User: What chemical problem does this site on the ArsC/Spx/MgsR family protein from Saccharicrinis aurantiacus pose for a nanobody?

Target: MKVIFFEKPGCINNTKQKALLAEHNVEVEAKSLLTEQWTKESLRPFFGNLPINKWFNSTAPSIKNGNIKPSDFDEESAIEVMLKEPLLIRRPLMIIDGHRVCGFDHPKVQKLINNIDTSELLVCPQQNNKCD

Starting nanobody: QVQLVESGGGLVQAGGSLRLSCAASGRTFRIDAMGWFRQAPGKERESVAAITWRRGGTHYADSVKGRFTISRDNSKNTVYLQMNSLKPEDTAVYYCAAMVRSESDPDTEEEYWGQGTQVTVSS

The two are predicted to dock like this:
């Protein structure tokens, strides 16, 4: 299985995330989020139905120094500022089976690394229905 | 807090080999991953290799695949980088790094870096 992974090159957290994906036989095509030629149309789908404050990288210098507050933005203005300053974009952005997602905590990403307690998933269908 | 100490750097001729070591000390029981990064003069720091601590999953930069091997010894809290078939473009300061789960917030990880070790590959 192959995914596209938009990262900050040299980031240890993104590098750990790629090693975790490889551990689960996920092939990663890494790209630099910072040099990607983003447009409004190409960037917006990654955020899906996330609240706008979850689109932002809270550790970005502009946010940490108070110059930018995620709460001040609507959908269009958030995208516009991110096109000007890609460090504001929450990492990683990923494409998984054609689906664009934001954040390593996204359910589609967590499913790839089996971050669900499988002992709870071994529920017998009869037990799960409780009808028997 | 975790402290990282690299060793094994030096000067080597092209085609040669070096083995880097990085020993972690301090509160090491929450290490989730370790890795090697490098920075050449005038360039940005780049990932070289990483290994997950419990299961040993690895990642390599394309430029080093087939030549470099990362490994770990969990009993010594040590990660290694075996560098074979070295090229002049491998010349850089090599840094060890670790991701460590926070004791106070299990959803937070802290990153720790070594001071670096110089690797110089002469033609």
């Amino acid at each position: 299985m192959k995914v596209i992974f938009f990262e900050k090159p040299g980031c240890i957290n993104n590098t750990k995330q790629k090693a975790l994906l490889a551990e689960h036989n996920v092939e990663v095509e890494a790209k630099s989020l910072l040099t990607e030629q983003w447009t409004k149309e190409s960037l917006r789908p990654f955020f899906g139905n996330l609240p706008i404050n979850k689109w932002f990288n809270s550790t970005a210098p502009s946010i940490k120094n108070g110059n930018i507050k995620p709460s001040d933005f609507d959908e269009e203005s958030a995208i516009e500022v991110m096109l000007k300053e890609p460090l504001l974009i929450r990492r990683p952005l990923m494409i998984i089976d054609g689906h664009r997602v934001c954040g390593f905590d996204h359910p589609k990403v967590q499913k790839l690394i089996n971050n669900i307690d499988t002992s709870e998933l071994l529920v017998c269908p009869q037990q799960n229905n409780k009808c028997d | 807090q975790v402290q990282l100490v690299e060793s094994g750097g030096g000067l080597v001729q092209a085609g040669g080999s070096l083995r880097l070591s990085c020993a972690a000390s301090g509160r090491t029981f929450r290490i989730d991953a370790m890795g090697w990064f490098r920075q050449a003069p005038g360039k940005e720091r780049e990932s070289v290799a990483a290994i997950t601590w419990r299961r040993g999953g690895t990642h390599y930069a394309d430029s080093v695949k087939g030549r470099f091997t990362i490994s770990r010894d969990n009993s010594k809290n040590t990660v290694y980088l075996q560098m074979n078939s070295l090229k002049p473009e491998d010349t850089a300061v090599y840094y060890c790094a670790a991701m460590v789960r926070s004791e106070s917030d299990p959803d937070t990880e802290e990153e720790y870096w070594g001071q670096g070790t110089q690797v110089t590959v002469s033609s």

Expert: The site is mostly helical and mixes greasy and charged side chains. A binder has to cover the target's Ile12, Ala19 and Leu20 while accommodating its Lys16, Lys18 and Glu23, whose charges are costly to bury without a partner. All swaps are in the nanobody, numbered sequentially rather than by an antibody scheme. The complexes are computed models, so every outcome is a prediction rather than a measurement.

User: With the starting nanobody as the reference, what does Glu109Lys in CDR3 do?

Expert: It comes out far behind in the prediction. Glu109 forms a salt bridge with the target's Lys16, and the mutant has no reliable placement on the target. Turning an attraction into a repulsion is the likely cause.

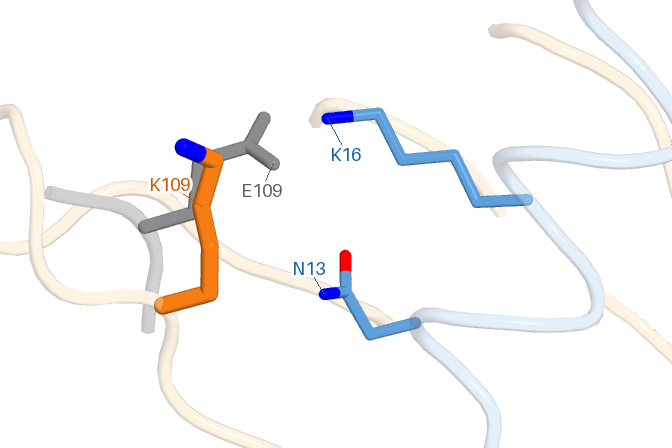
Glu109Lys near target Asn13 and Lys16, with the old side chain gray, the new one orange and target residues blue. The close-ups each come from a single predicted structure, whose polar contacts are dashed; the text counts only contacts that most of the models share.

User: What about Gly57Leu in CDR2?

Expert: That mutant ranks much lower. Gly57 only grazes target Ala19 and Glu23, and with leucine the binding mode becomes uncertain. The loop may lie too close for a side chain, or need a backbone shape that glycine allows.

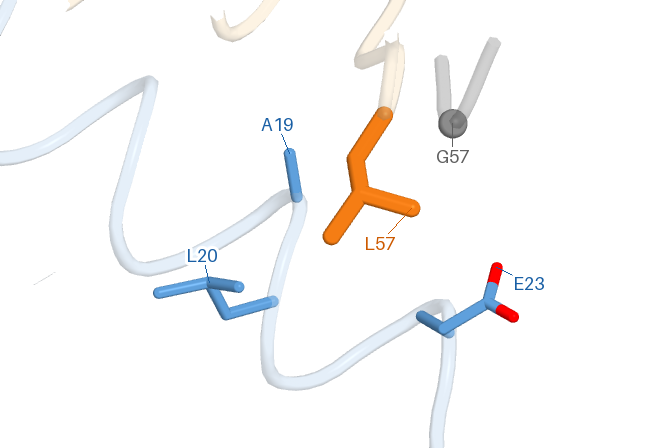
Gly57Leu with target Ala19, Leu20 and Glu23.

User: How does Ala33Tyr in CDR1 fare?

Expert: It is inferior by the score. Ala33 rests against the target's Lys16, whereas the tyrosine mutant yields no trustworthy complex. A ring probably needs more room than this spot offers.

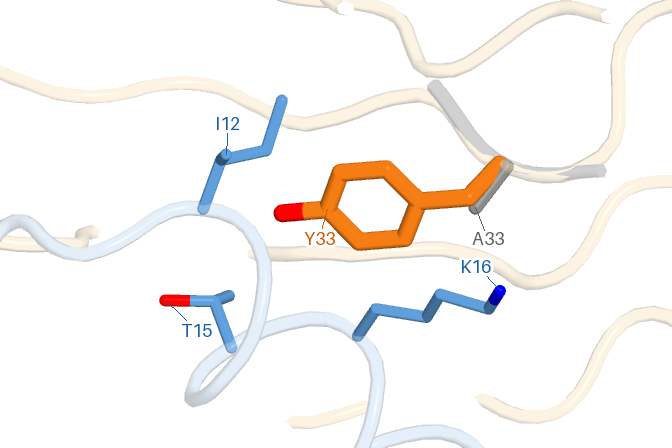
Ala33Tyr beside target Ile12, Thr15 and Lys16.

User: And Ala50Ile in CDR2?

Expert: This one is expected to be a stronger binder. Ala50 hardly reaches target Thr15 and Ala19, while isoleucine sits firmly against Thr15 and Lys16. It seems to fill a gap, meeting the carbon-rich parts of those polar residues. The mutant becomes the reference.

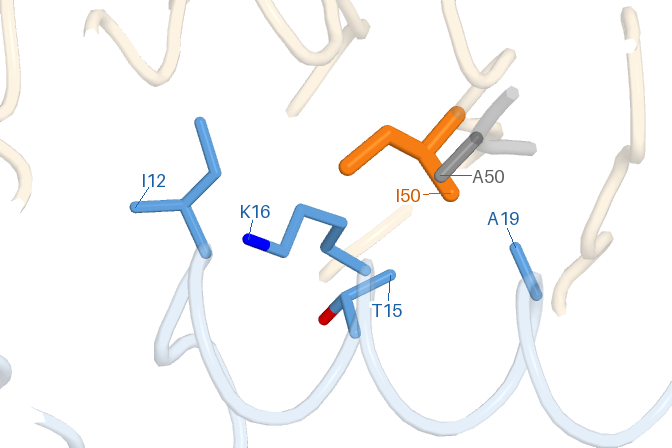
Ala50Ile among target Ile12, Thr15, Lys16 and Ala19.

User: What happens with Ala33Asp?

Expert: The swap is predicted to be very harmful. An acid beside the target's Lys16 sounds attractive, but alanine's contact gives way to an uncertain complex. Taken with the tyrosine result, this suggests a tight space that tolerates neither bulk nor a buried charge.

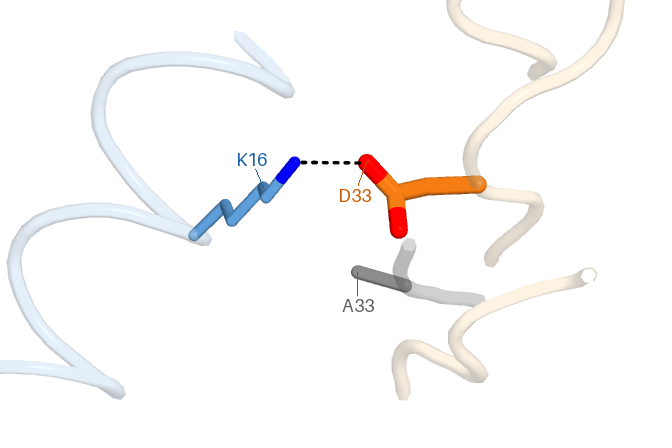
Ala33Asp next to target Lys16.

User: How does Glu109Arg compare with the reference?

Expert: It ranks far lower. Like lysine, arginine removes the acid that pairs with target Lys16, and no dependable binding mode emerges. Both results fit a need for negative charge here.

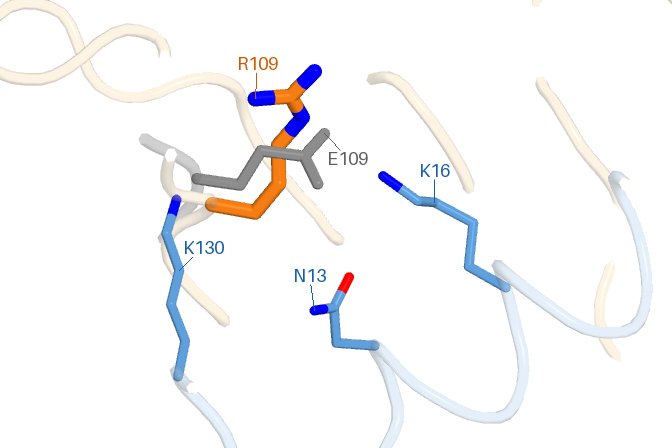
Glu109Arg laid onto the earlier design's pose, with target Asn13, Lys16 and Lys130.

User: And Glu109Pro?

Expert: It is expected to be a much weaker binder. Proline loses the salt bridge and only brushes target Asn13. The nanobody's Asp32 pairs with Lys16 instead, apparently without making up the loss. Proline may also distort the loop, but all these replacements share the removal of the acid.

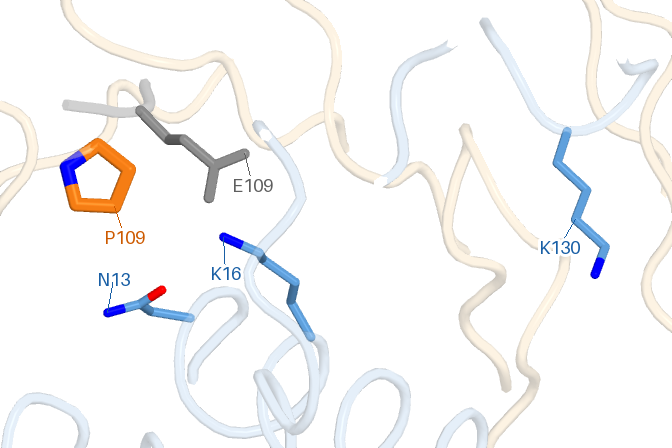
Glu109Pro with target Asn13, Lys16 and Lys130.

User: What does Asp107Asn in CDR3 do?

Expert: It is predicted to be harmless, finishing about level with the reference. Neither residue keeps a lasting contact with the target, which probably makes this charge dispensable. The reference keeps Asp107.

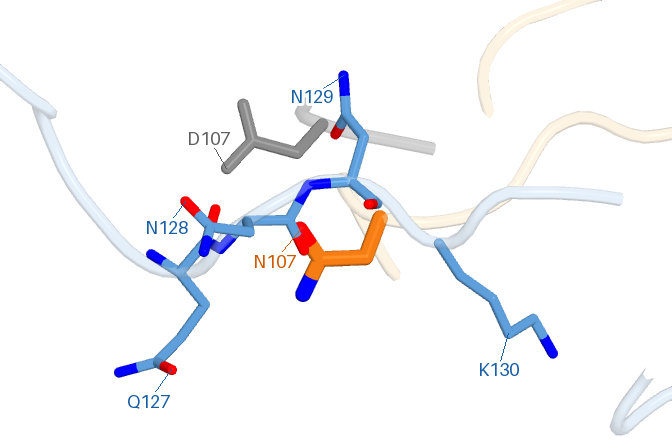
Asp107Asn with target Gln127, Asn128, Asn129 and Lys130.

User: What about Glu111Asp, also in CDR3?

Expert: The mutant falls far behind in the prediction. Both acids lie against target Ile12, so that contact alone does not explain it. Elsewhere, the nanobody's Asp32 gains a salt bridge to target Lys16, but its Arg101 also comes near that positive charge. The shorter side chain may rearrange the loop unfavorably.

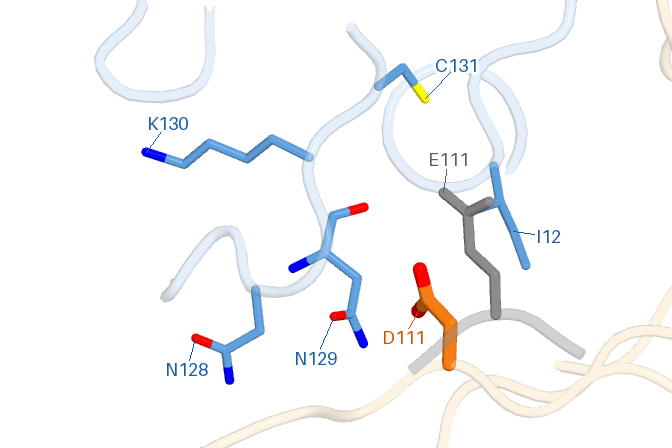
Glu111Asp with target Ile12 and the stretch from Asn128 to Cys131.

User: How does Met99Gln in CDR3 turn out?

Expert: It is far inferior by the score. Met99 nestles against target Ile12, Asn13 and Lys16, and the glutamine mutant cannot be placed with confidence. The two are similar in length, so a polar amide in a greasy contact is the likely problem.

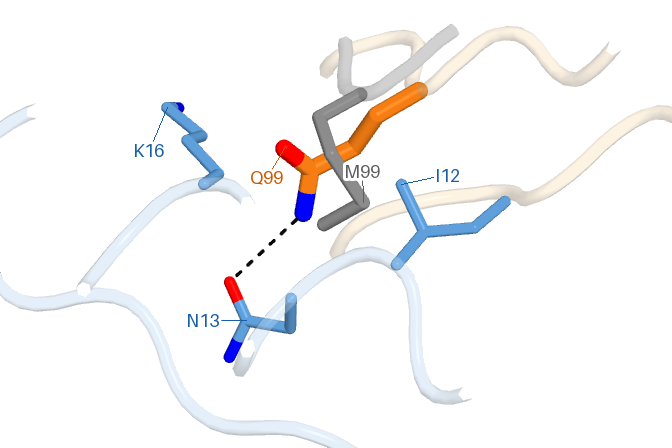
Met99Gln facing target Ile12, Asn13 and Lys16.

User: And Met99Trp?

Expert: That ranks much lower too, with no convincing arrangement to replace methionine's contacts. Being hydrophobic appears insufficient: a slim, flexible chain can probably fit among target Ile12, Asn13 and Lys16 where a broad, rigid ring cannot.

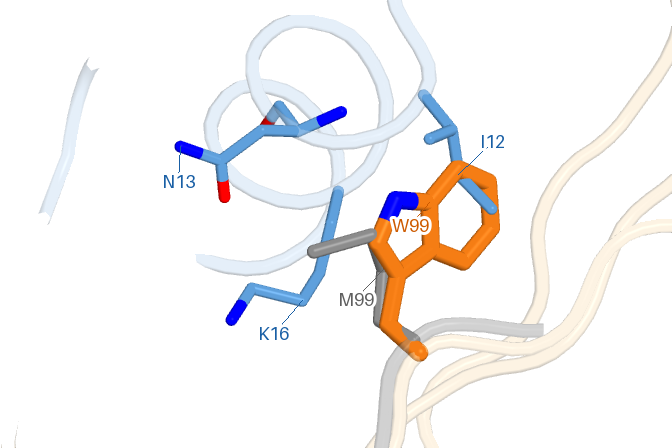
Met99Trp laid onto the earlier design's pose, with target Ile12, Asn13 and Lys16.

User: What is the effect of Ser104Gly in CDR3?

Expert: It is predicted to be helpful. Neither serine nor glycine touches the target consistently, so the contacts offer no explanation. Glycine might let the loop bend more comfortably. The reference now carries Ala50Ile/Ser104Gly.

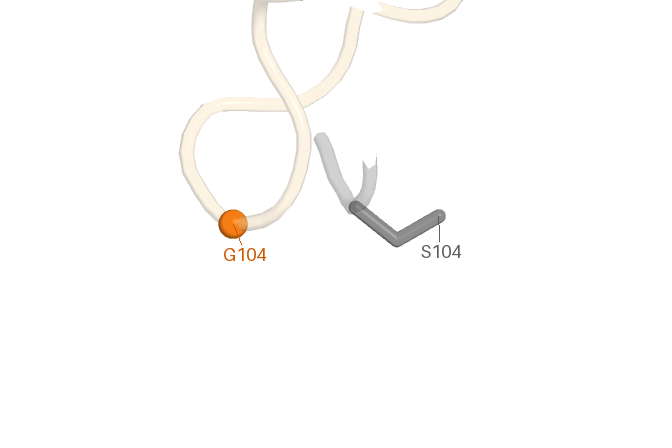
Ser104Gly, with the old binder laid onto the new pose and no target residue near enough to draw.

User: What about Arg55Leu in CDR2?

Expert: It ranks about the same. Leucine leans on target Glu23 as arginine does, and the nanobody's Ala97 picks up a contact with target Ile12. A positive charge seems unnecessary here despite the neighboring acid. Arg55 stays in the reference.

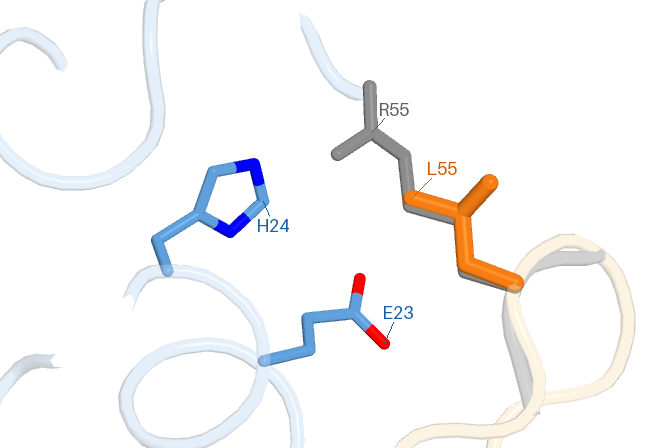
Arg55Leu by target Glu23 and His24, with the old binder laid onto the new pose.

User: How does Ala33Tyr fare on this reference?

Expert: It comes out far behind in the prediction. Alanine's contact with target Lys16 again gives way to an unreliable complex. The swaps carried forward do not appear to make room for the ring.

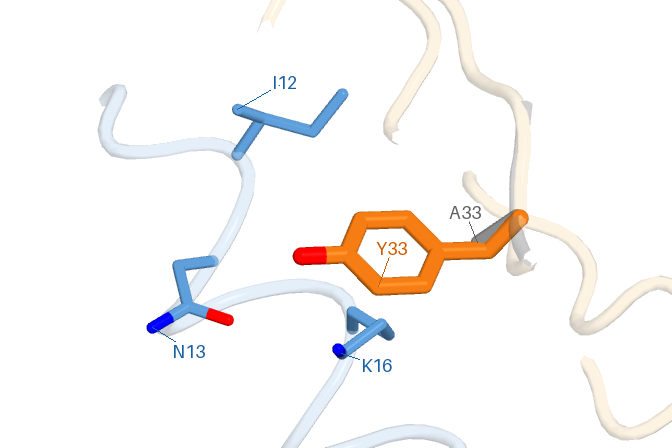
Ala33Tyr laid onto the earlier design's pose, with target Ile12, Asn13 and Lys16.

User: And Gly56Leu in CDR2?

Expert: A much weaker binder is expected. Gly56 just skims target Glu23, and the leucine mutant has no well-defined position on the target. As with its neighbor Gly57, glycine may matter for the shape of the turn more than for contact.

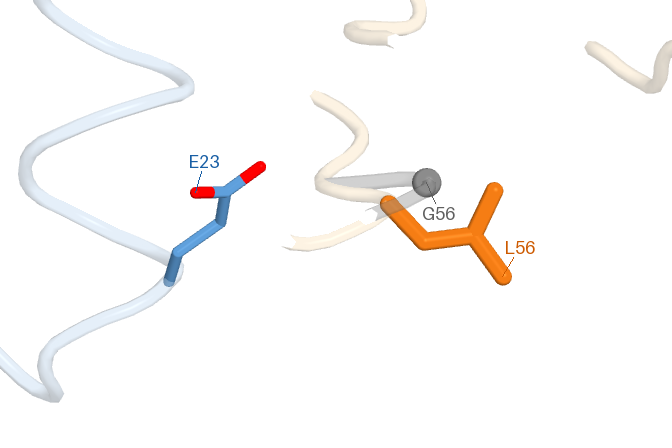
Gly56Leu laid onto the earlier design's pose, near target Glu23.

User: What does His59Trp in CDR2 do?

Expert: It is superior by the score. Histidine covers target Lys18 and Ala19, and tryptophan keeps both while extending to Thr15. The nanobody's Ser47 gains a hydrogen bond to Thr15, though its Thr52 loses some packing against target Glu23. The wider ring and the new bond plausibly outweigh that loss, and Trp59 joins the reference.

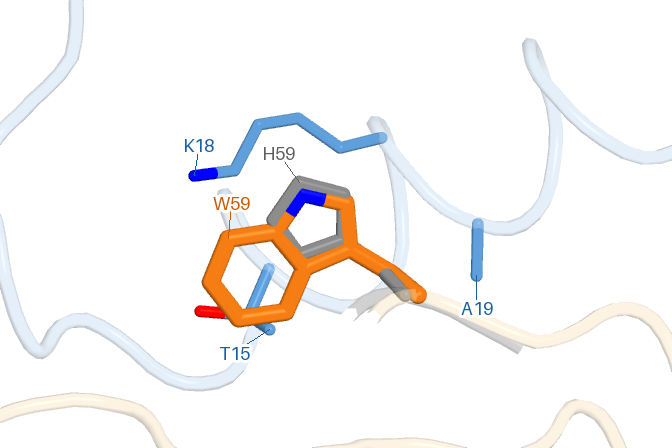
His59Trp against target Thr15, Lys18 and Ala19.

User: What about Ala98Arg in CDR3?

Expert: It is predicted to be very harmful. Either residue makes only glancing contact with target Ile12, and the nanobody's Asp32 gains a salt bridge to target Lys16, so the contacts do not account for the drop. A long, charged side chain may disturb the base of the loop. The reference keeps Ala98.

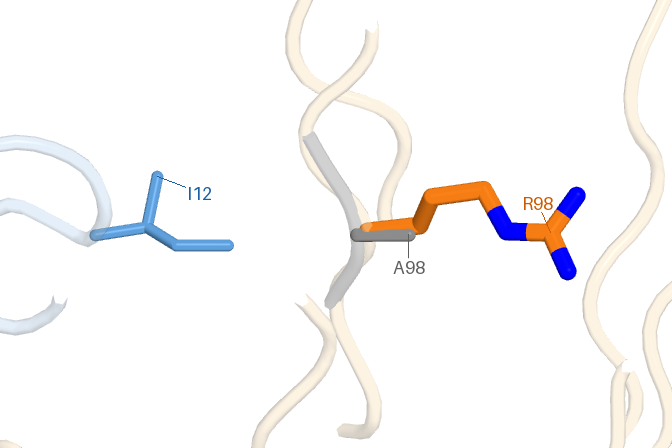
Ala98Arg near target Ile12, with the old binder laid onto the new pose.

User: Which design stands highest overall?

Expert: Ala50Ile/His59Trp/Ser104Gly, which ranks far higher than the starting nanobody and has a confidently modelled interface.

Final nanobody: QVQLVESGGGLVQAGGSLRLSCAASGRTFRIDAMGWFRQAPGKERESVAIITWRRGGTWYADSVKGRFTISRDNSKNTVYLQMNSLKPEDTAVYYCAAMVRSEGDPDTEEEYWGQGTQVTVSS

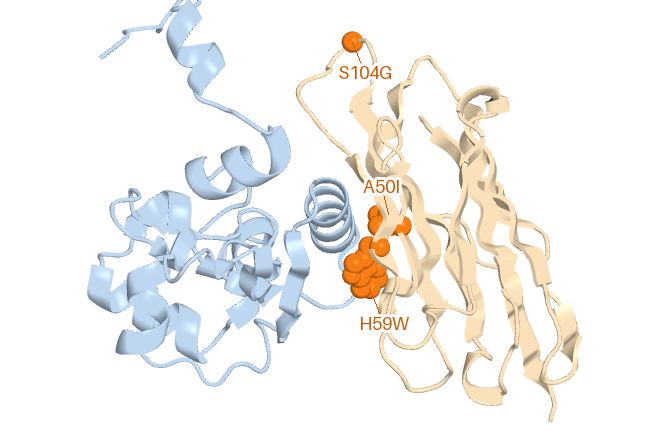
The final complex, with the target pale blue, the binder pale orange and the side chains that differ from the start as orange spheres.

User: What does this target want from a binder?

Expert: The predictions favor a close, largely nonpolar cover over the target's Ile12, Thr15 and Ala19, with an acid for its Lys16. On the nanobody, that means glutamate at 109 for the salt bridge, flexible methionine at 99, small alanine at 33, and glutamate rather than aspartate at 111. Larger hydrophobic side chains are favored at 50 and 59, where isoleucine and tryptophan both reach target Thr15.

In the final model, the nanobody's framework residues Phe37 and Trp113 also cover target Ile12, Ser47 hydrogen-bonds to target Thr15, and Thr52 and the Gly57 backbone hydrogen-bond to target Glu23. Of these, only Gly57 is probed by a swap.

Glycine is preferred at nanobody positions 56, 57 and 104, while the charges at 55 and 107 appear optional. The predictions argue against losing the acid at 109, adding bulk at 33, 56, 57 or 99, and putting aspartate at 33, glutamine at 99 or arginine at 98.